Designing a minibinder against a hotdog fold thioesterase

The surface this binder covers is a stretch of beta sheet and an adjoining loop on a hotdog fold thioesterase from an unclassified Actinomyces. It is a largely polar face, with arginines and glutamates set around a small patch of leucine, valine and histidine. All structures and binding effects described here come from computation, and none is an experimental result.

The target sequence is: MSQALPPGSAGGPCRPVPSGPGAERWEDRERATLMETLGMRVVRRDAHHTVVTMPVDRALQVVGILHGGASAALIETAASVAAREAAPEGLVPVGAELQVSHLRPVSQGTVRAVTQPLHVGRRTTVYEVRVTDVSEHLVARGTLRSLYVPHP

The starting binder, a helical protein of 66 residues, is: HFPSPMSEEDKIAIIREYGRERGYTPAEIEQLIRAAREDDGDWEEVIRRNPSLREFYEEVLRERQQ

The binder lays its second helix across the sheet, with its Leu32 against the target's Leu118 and Val126. The loop after that helix meets the target's Gly121 to Thr124, and the third helix lies by the target's His119. Each mutant is made from the best design so far and compared with it, and every edit is to the binder.

The first mutant is Gln31Glu + Val46Phe, and the predicted effect is strongly negative. No reliable complex emerges. Gln31, in the second helix, hydrogen bonds to the target's Thr143 and the backbone of Glu97, while Val46, in the third, rests on His119. Glutamate would lose the amide's donor group and put like charge beside Glu97, and phenylalanine may crowd the histidine.

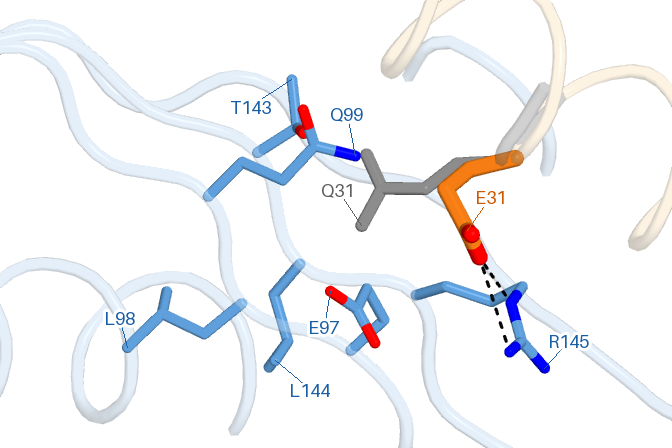
Gln31Glu near the target's Glu97, Thr143 and Arg145, with the old side chain gray, the new one orange and target residues blue. The close-ups each come from a single predicted structure, whose polar contacts are dashed; the discussion ignores those that don't recur across predictions.

Tyr18His + Ala27Val + Asp39Asn also has a large negative predicted effect, leaving the binding mode uncertain. Tyr18 has no steady target contact, and Ala27 sits against the target's Gln99. The likeliest suspect is the loop residue Asp39, which hydrogen bonds to the target's His119 and Thr124 and the backbone of Arg122 and Arg123. Asparagine keeps its shape but trades an acceptor for a donor, a poor match for backbone NH groups.

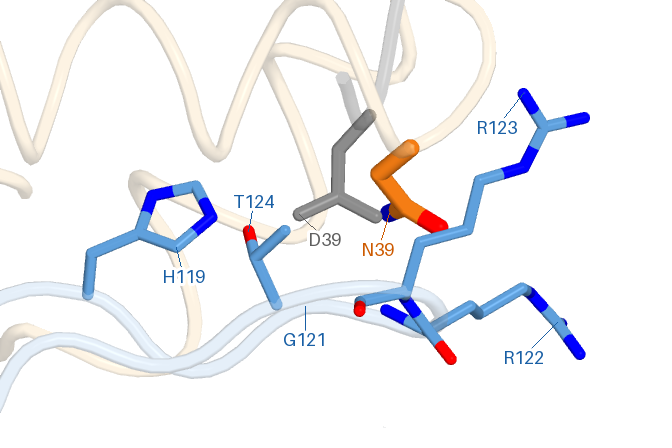
Asp39Asn, overlaid on the earlier pose, by the target's His119 and Gly121 to Thr124.

With Glu28Asp + Ala35Glu + Asp42Asn, the predicted effect is heavily negative, and the binder finds no convincing placement. Glu28 and Asp42 form salt bridges with the target's Arg141 and Arg122 respectively, and these edits shorten one acid and neutralize the other. Ala35 lies against the target's His119, its backbone bonded to Thr124, so glutamate may not fit there.

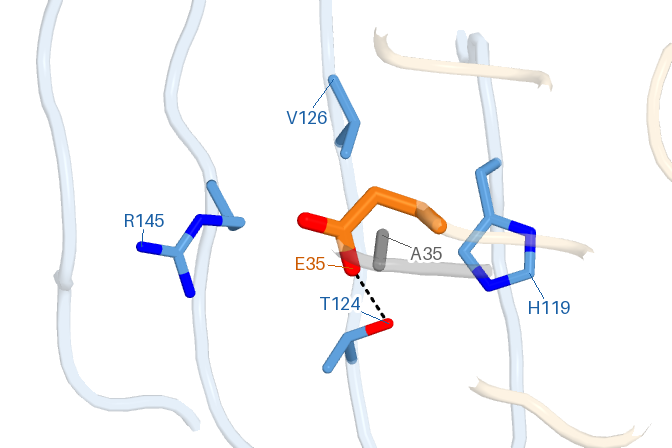
Ala35Glu among the target's His119, Thr124, Val126 and Arg145.

Gln31Glu + Asp40Gly + Glu55Arg gives a sharply negative predicted effect, again without a dependable pose. Neither Asp40 nor Glu55 steadily touches the target, which points toward the repeated placement of an acid beside the target's Glu97. Glycine could also loosen the binder's loop, however.

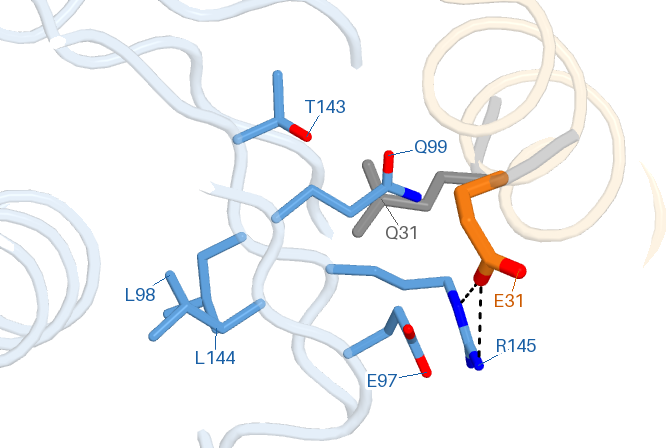
Gln31Glu with the target's Glu97, Gln99, Thr143 and Arg145.

For Gln31Ser + Glu45Asp + Ile47Leu, the predicted effect is positive, and all three edits are carried forward. Ser31 gives up the bond to the target's Thr143 but hydrogen bonds to Glu97, suggesting that a small, neutral donor suits this spot. In the third helix, Asp45 forms a salt bridge with the target's Arg122, which Glu45 only grazed, while Asp42 loses its own bridge to that arginine. Leu47, like isoleucine, stays off the interface. The binder's Tyr24 also gains a hydrogen bond to Glu128, so the benefit may be spread around.

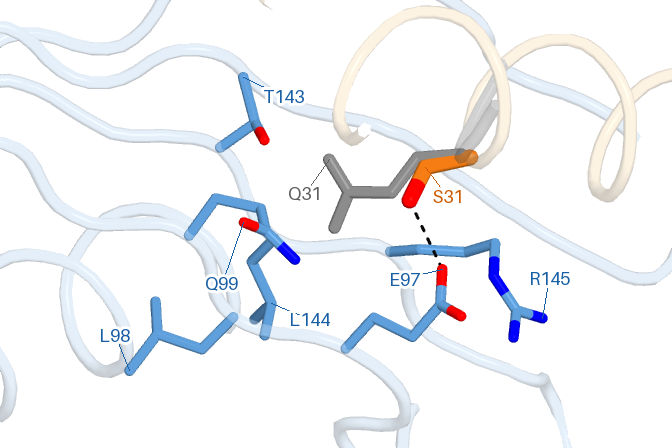
Gln31Ser beside the target's Glu97, Thr143 and Arg145.

Ile14Val + Arg34Gln + Asn50Tyr has a predicted effect that is negative by a wide margin, and its docking is unresolved. Glutamine cannot reproduce the salt bridge from Arg34, in the second helix, to the target's Glu97. Tyrosine is bulky for the place of Asn50, a loop residue that starts out against the target's His119 and the backbone of Val120. Ile14 makes no lasting target contact.

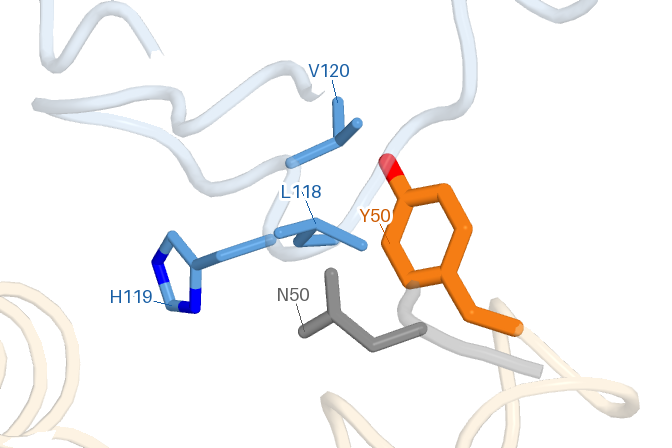
Asn50Tyr, overlaid on the earlier pose, near the target's Leu118, His119 and Val120.

The predicted effect of Glu28Gln + Arg34His is strongly negative, although a complex is still modelled. Gln28 hydrogen bonds to the target's Glu128 and Thr143 but has no salt bridge to Arg141. His34 still touches Arg145 but no longer pairs with Glu97, and the bond from the binder's Tyr24 to Glu128 disappears. The new neutral contacts apparently do not make up for these losses.

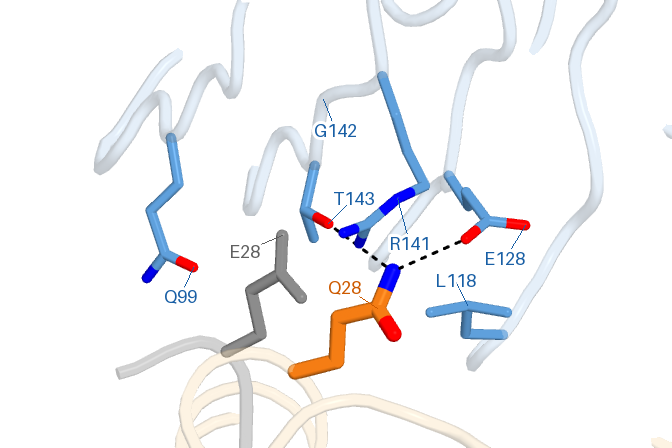
Glu28Gln with the target's Leu118, Glu128, Arg141 and Thr143.

Arg34Gln + Asn50Arg brings a large negative predicted effect, with no trustworthy pose. The charge that pairs with the target's Glu97 is removed again, and a long cation now replaces the compact Asn50 near the target's Leu118 to Val120. Either could be responsible.

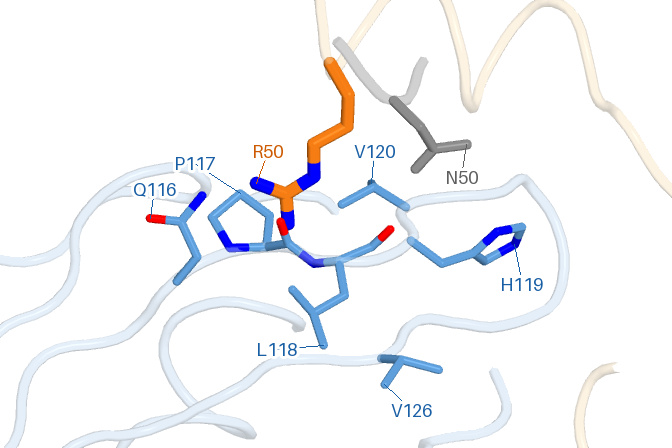
Asn50Arg, overlaid on the earlier pose, along the target's Gln116 to Val120.

Tyr18Trp + Val46Ser has a positive predicted effect and becomes the best design so far. Where valine simply leaned on the target's His119, Ser46 hydrogen bonds to it, a natural role for a hydroxyl beside an imidazole. Trp18, in the first helix, only skims the target's Leu118, as tyrosine did. The binder's Leu32 now also touches His119, and Asn50 leaves it. Serine offers the clearer explanation, though it is not tested alone.

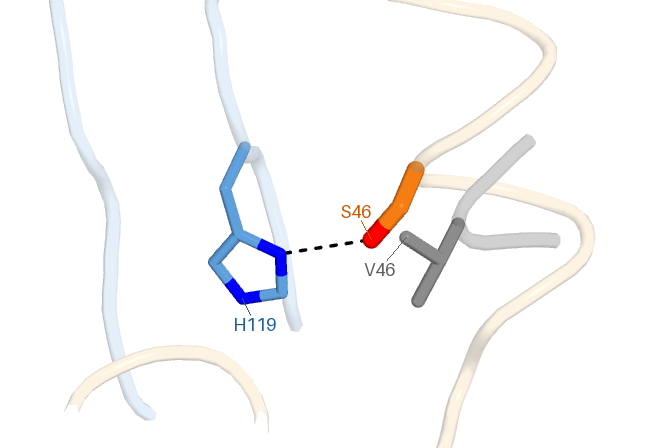
Val46Ser at the target's His119, with the old binder overlaid on the new pose.

For Asp39Val + Asn50Lys, the predicted effect is steeply negative, and the model cannot place the binder reliably. Valine has no polar side-chain atoms to replace the bonds of Asp39 to the target's loop. Asn50, by now bonded to the backbone of the target's Leu118, is once more exchanged for something longer.

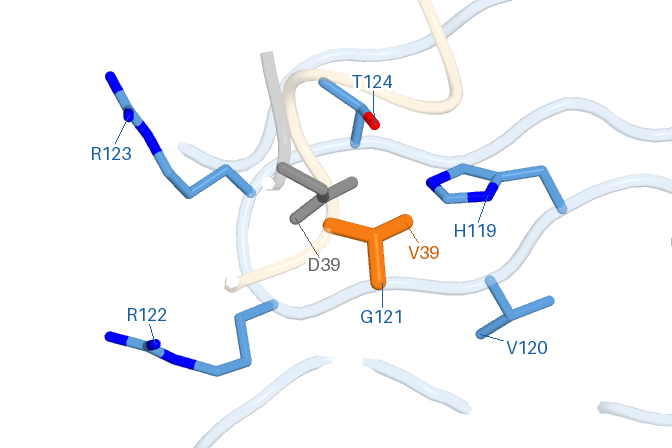
Asp39Val, overlaid on the earlier pose, against the target's His119 to Thr124.

Ala27Asp + Glu28Arg has a very negative predicted effect and no settled binding mode. Ala27 only brushes the target's Gln99, whereas Glu28 packs against Gln99 and Thr143 and pairs with Arg141. Reversing that charge would set arginine against arginine, the more obvious liability.

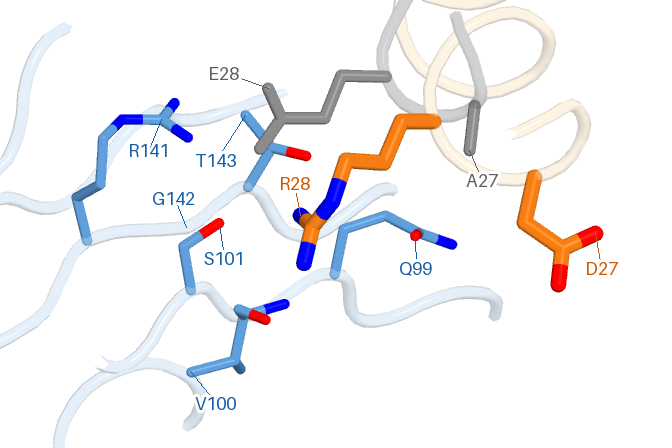
Ala27Asp and Glu28Arg, overlaid on the earlier pose, near the target's Gln99, Arg141 and Thr143.

With Glu28Arg + Ser31Tyr, the predicted effect is again strongly negative, and no credible pose results. The same charge reversal faces the target's Arg141. In addition, a large ring replaces the serine that bonds to the target's Glu97, and it may hold the helix off the sheet.

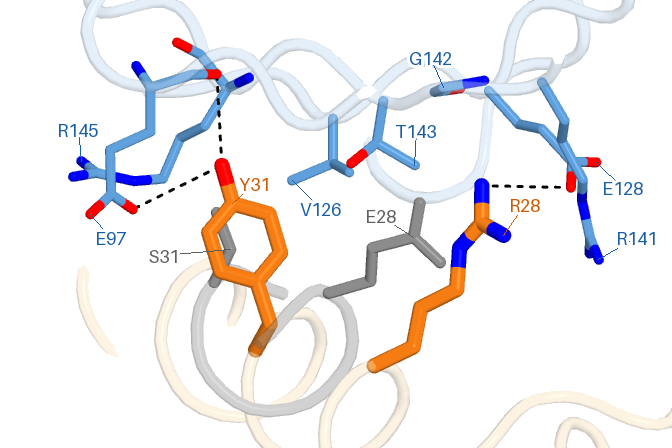
Glu28Arg and Ser31Tyr with the target's Glu97, Arg141, Thr143 and Arg145.

Asp39Tyr + Asp45Thr carries a large negative predicted effect, leaving the complex ill defined. Asp45 at this stage only grazes the target's Val120, so it has little to lose. Tyrosine at 39, by contrast, probably can neither fit against the target's loop nor accept its hydrogen bonds as a carboxylate does.

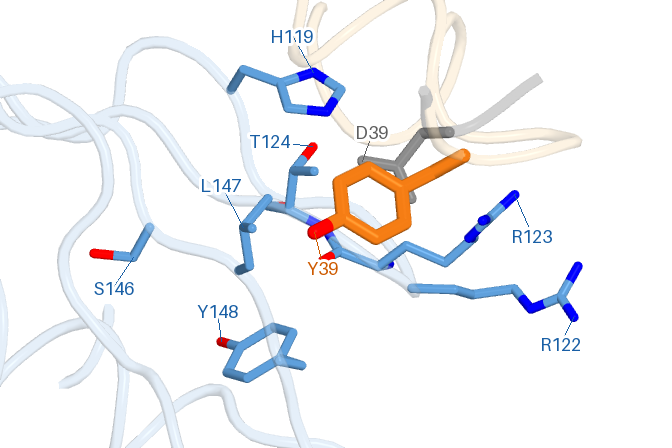
Asp39Tyr, overlaid on the earlier pose, by the target's His119, Arg122, Arg123 and Thr124.

The predicted effect of Tyr24Glu + Ala35Asn is heavily negative, with no firm placement of the binder. Tyr24, in the loop before the second helix, packs against the target's Leu118 and hydrogen bonds to Glu128. Glutamate would remove the ring and confront Glu128 with like charge. Ala35 is tucked against the target's His119 and Arg145, where asparagine, like glutamate earlier, may be too large.

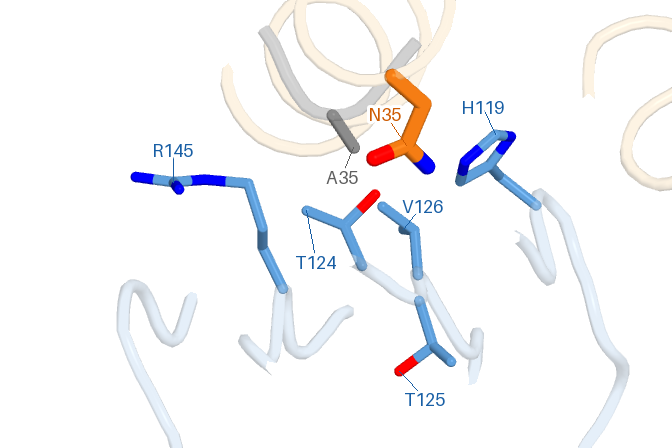
Ala35Asn, overlaid on the earlier pose, among the target's His119, Thr124, Val126 and Arg145.

Leu32Phe + Ala36Thr has an essentially neutral predicted effect and is not kept. Phe32 covers the same target residues as leucine: Leu118, His119 and Val126. Thr36 presses more closely on His119 than alanine did, but the neighbouring Ala35 loses its contact there. The patch seems to accept a larger hydrophobic group without rewarding it.

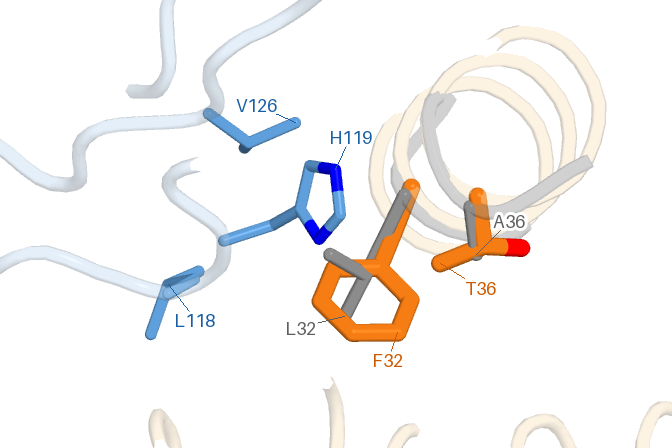
Leu32Phe and Ala36Thr over the target's Leu118, His119 and Val126.

For Asp45Leu + Phe56His, the predicted effect is positive, and both edits are retained. Leu45 packs against the target's His119 and Gly121, where aspartate had only a glancing contact with Val120. A histidine ring and an exposed glycine are plausible surfaces for an aliphatic side chain. The binder's Asp40 also gains salt bridges to the target's Arg122 and Arg123. Position 56, in the fourth helix, stays clear of the target, so the contacts do not reveal its share.

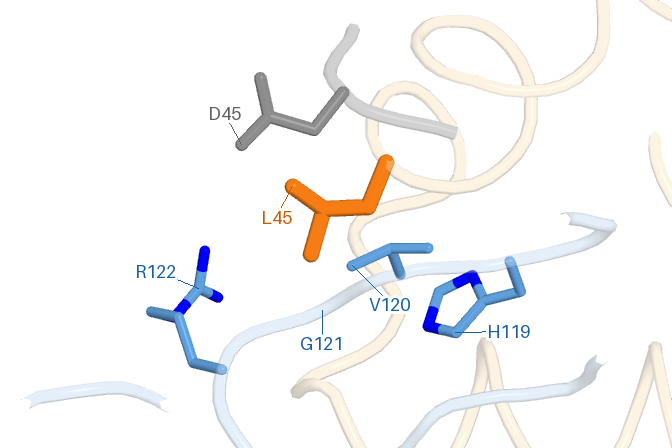
Asp45Leu beside the target's His119, Val120, Gly121 and Arg122.

Glu28Asp + Glu38Gln + Asp40Asn has a strongly negative predicted effect, and the binder moves to a different pose. Asp28 now meets the target's Thr110 and Val134, while Gln38 and Asn40 have no steady partners. The original acids paired with the target's arginines: Glu28 with Arg141, Glu38 with Arg145, and Asp40 with Arg122 and Arg123. Together those pairs probably help fix the binder's position.

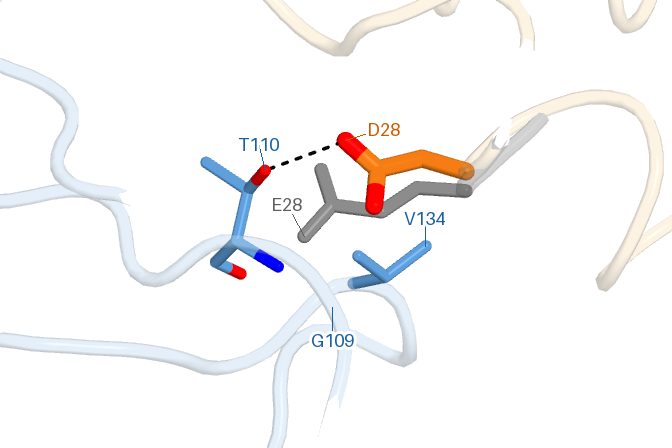
Glu28Asp near the target's Gly109, Thr110 and Val134, with the old binder overlaid on the new pose.

With Glu28Gln + Arg34Glu, the predicted effect is plainly negative. Gln28 still packs against the target's Gln99 and Thr143 but loses the bridge to Arg141. Arg34 sat close to the like charge of the target's Arg145, yet Glu34 hardly touches that residue and forfeits the pairing with Glu97. The binder's Glu38 loses its bridge to Arg145 too, and new contacts from Arg22 and Tyr24 around the target's Arg141 seem insufficient compensation.

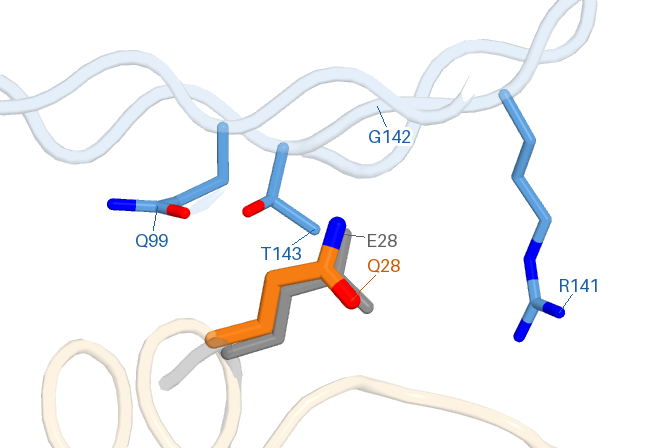
Glu28Gln with the target's Gln99, Arg141 and Thr143.

The best design overall is therefore the Asp45Leu + Phe56His mutant. Relative to the start it carries Tyr18Trp + Gln31Ser + Glu45Leu + Val46Ser + Ile47Leu + Phe56His. Its predicted binding is far better than that of the starting design, and its interface is modelled with confidence.

Its sequence is: HFPSPMSEEDKIAIIREWGRERGYTPAEIESLIRAAREDDGDWELSLRRNPSLREHYEEVLRERQQ

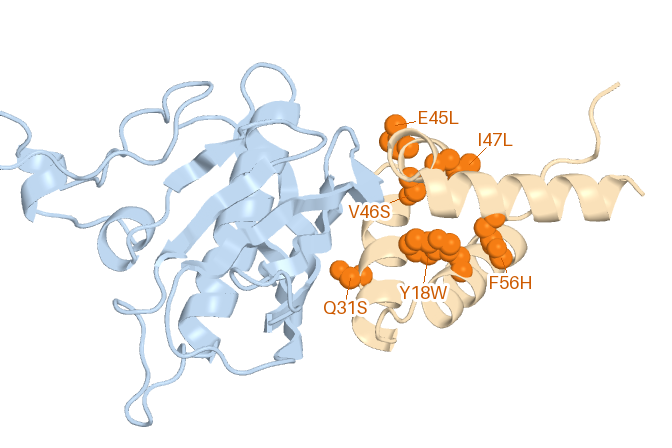
The whole final complex, with the target pale blue, the binder pale orange and side chains that differ from the start as orange spheres.

Because the edits always come in groups, what this target wants has to be inferred from recurring patterns. The predictions favor a compact nonpolar center ringed by matched charges. On the binder, Leu32 covers the target's Leu118, His119 and Val126, with phenylalanine apparently tolerated, and Tyr24 bridges Leu118 and Glu128. Asp39 anchors the target's loop, and every mutant replacing it fares much worse. Glu28 needs its length and charge for Arg141, Arg34 answers Glu97, and Glu38, Asp40 and Asp42 meet the target's Arg145, Arg123 and Arg122.

Where the binder's helices approach closely, the predictions favor small residues: serine at 31 to bond with the target's Glu97, alanine at 35, and serine at 46 to bond with His119, alongside leucine at 45 for packing. They argue against acids at 24 or 31, bulky groups at 31, 35, 46 or 50, and neutralizing or reversing the charges at 28, 34 and 39.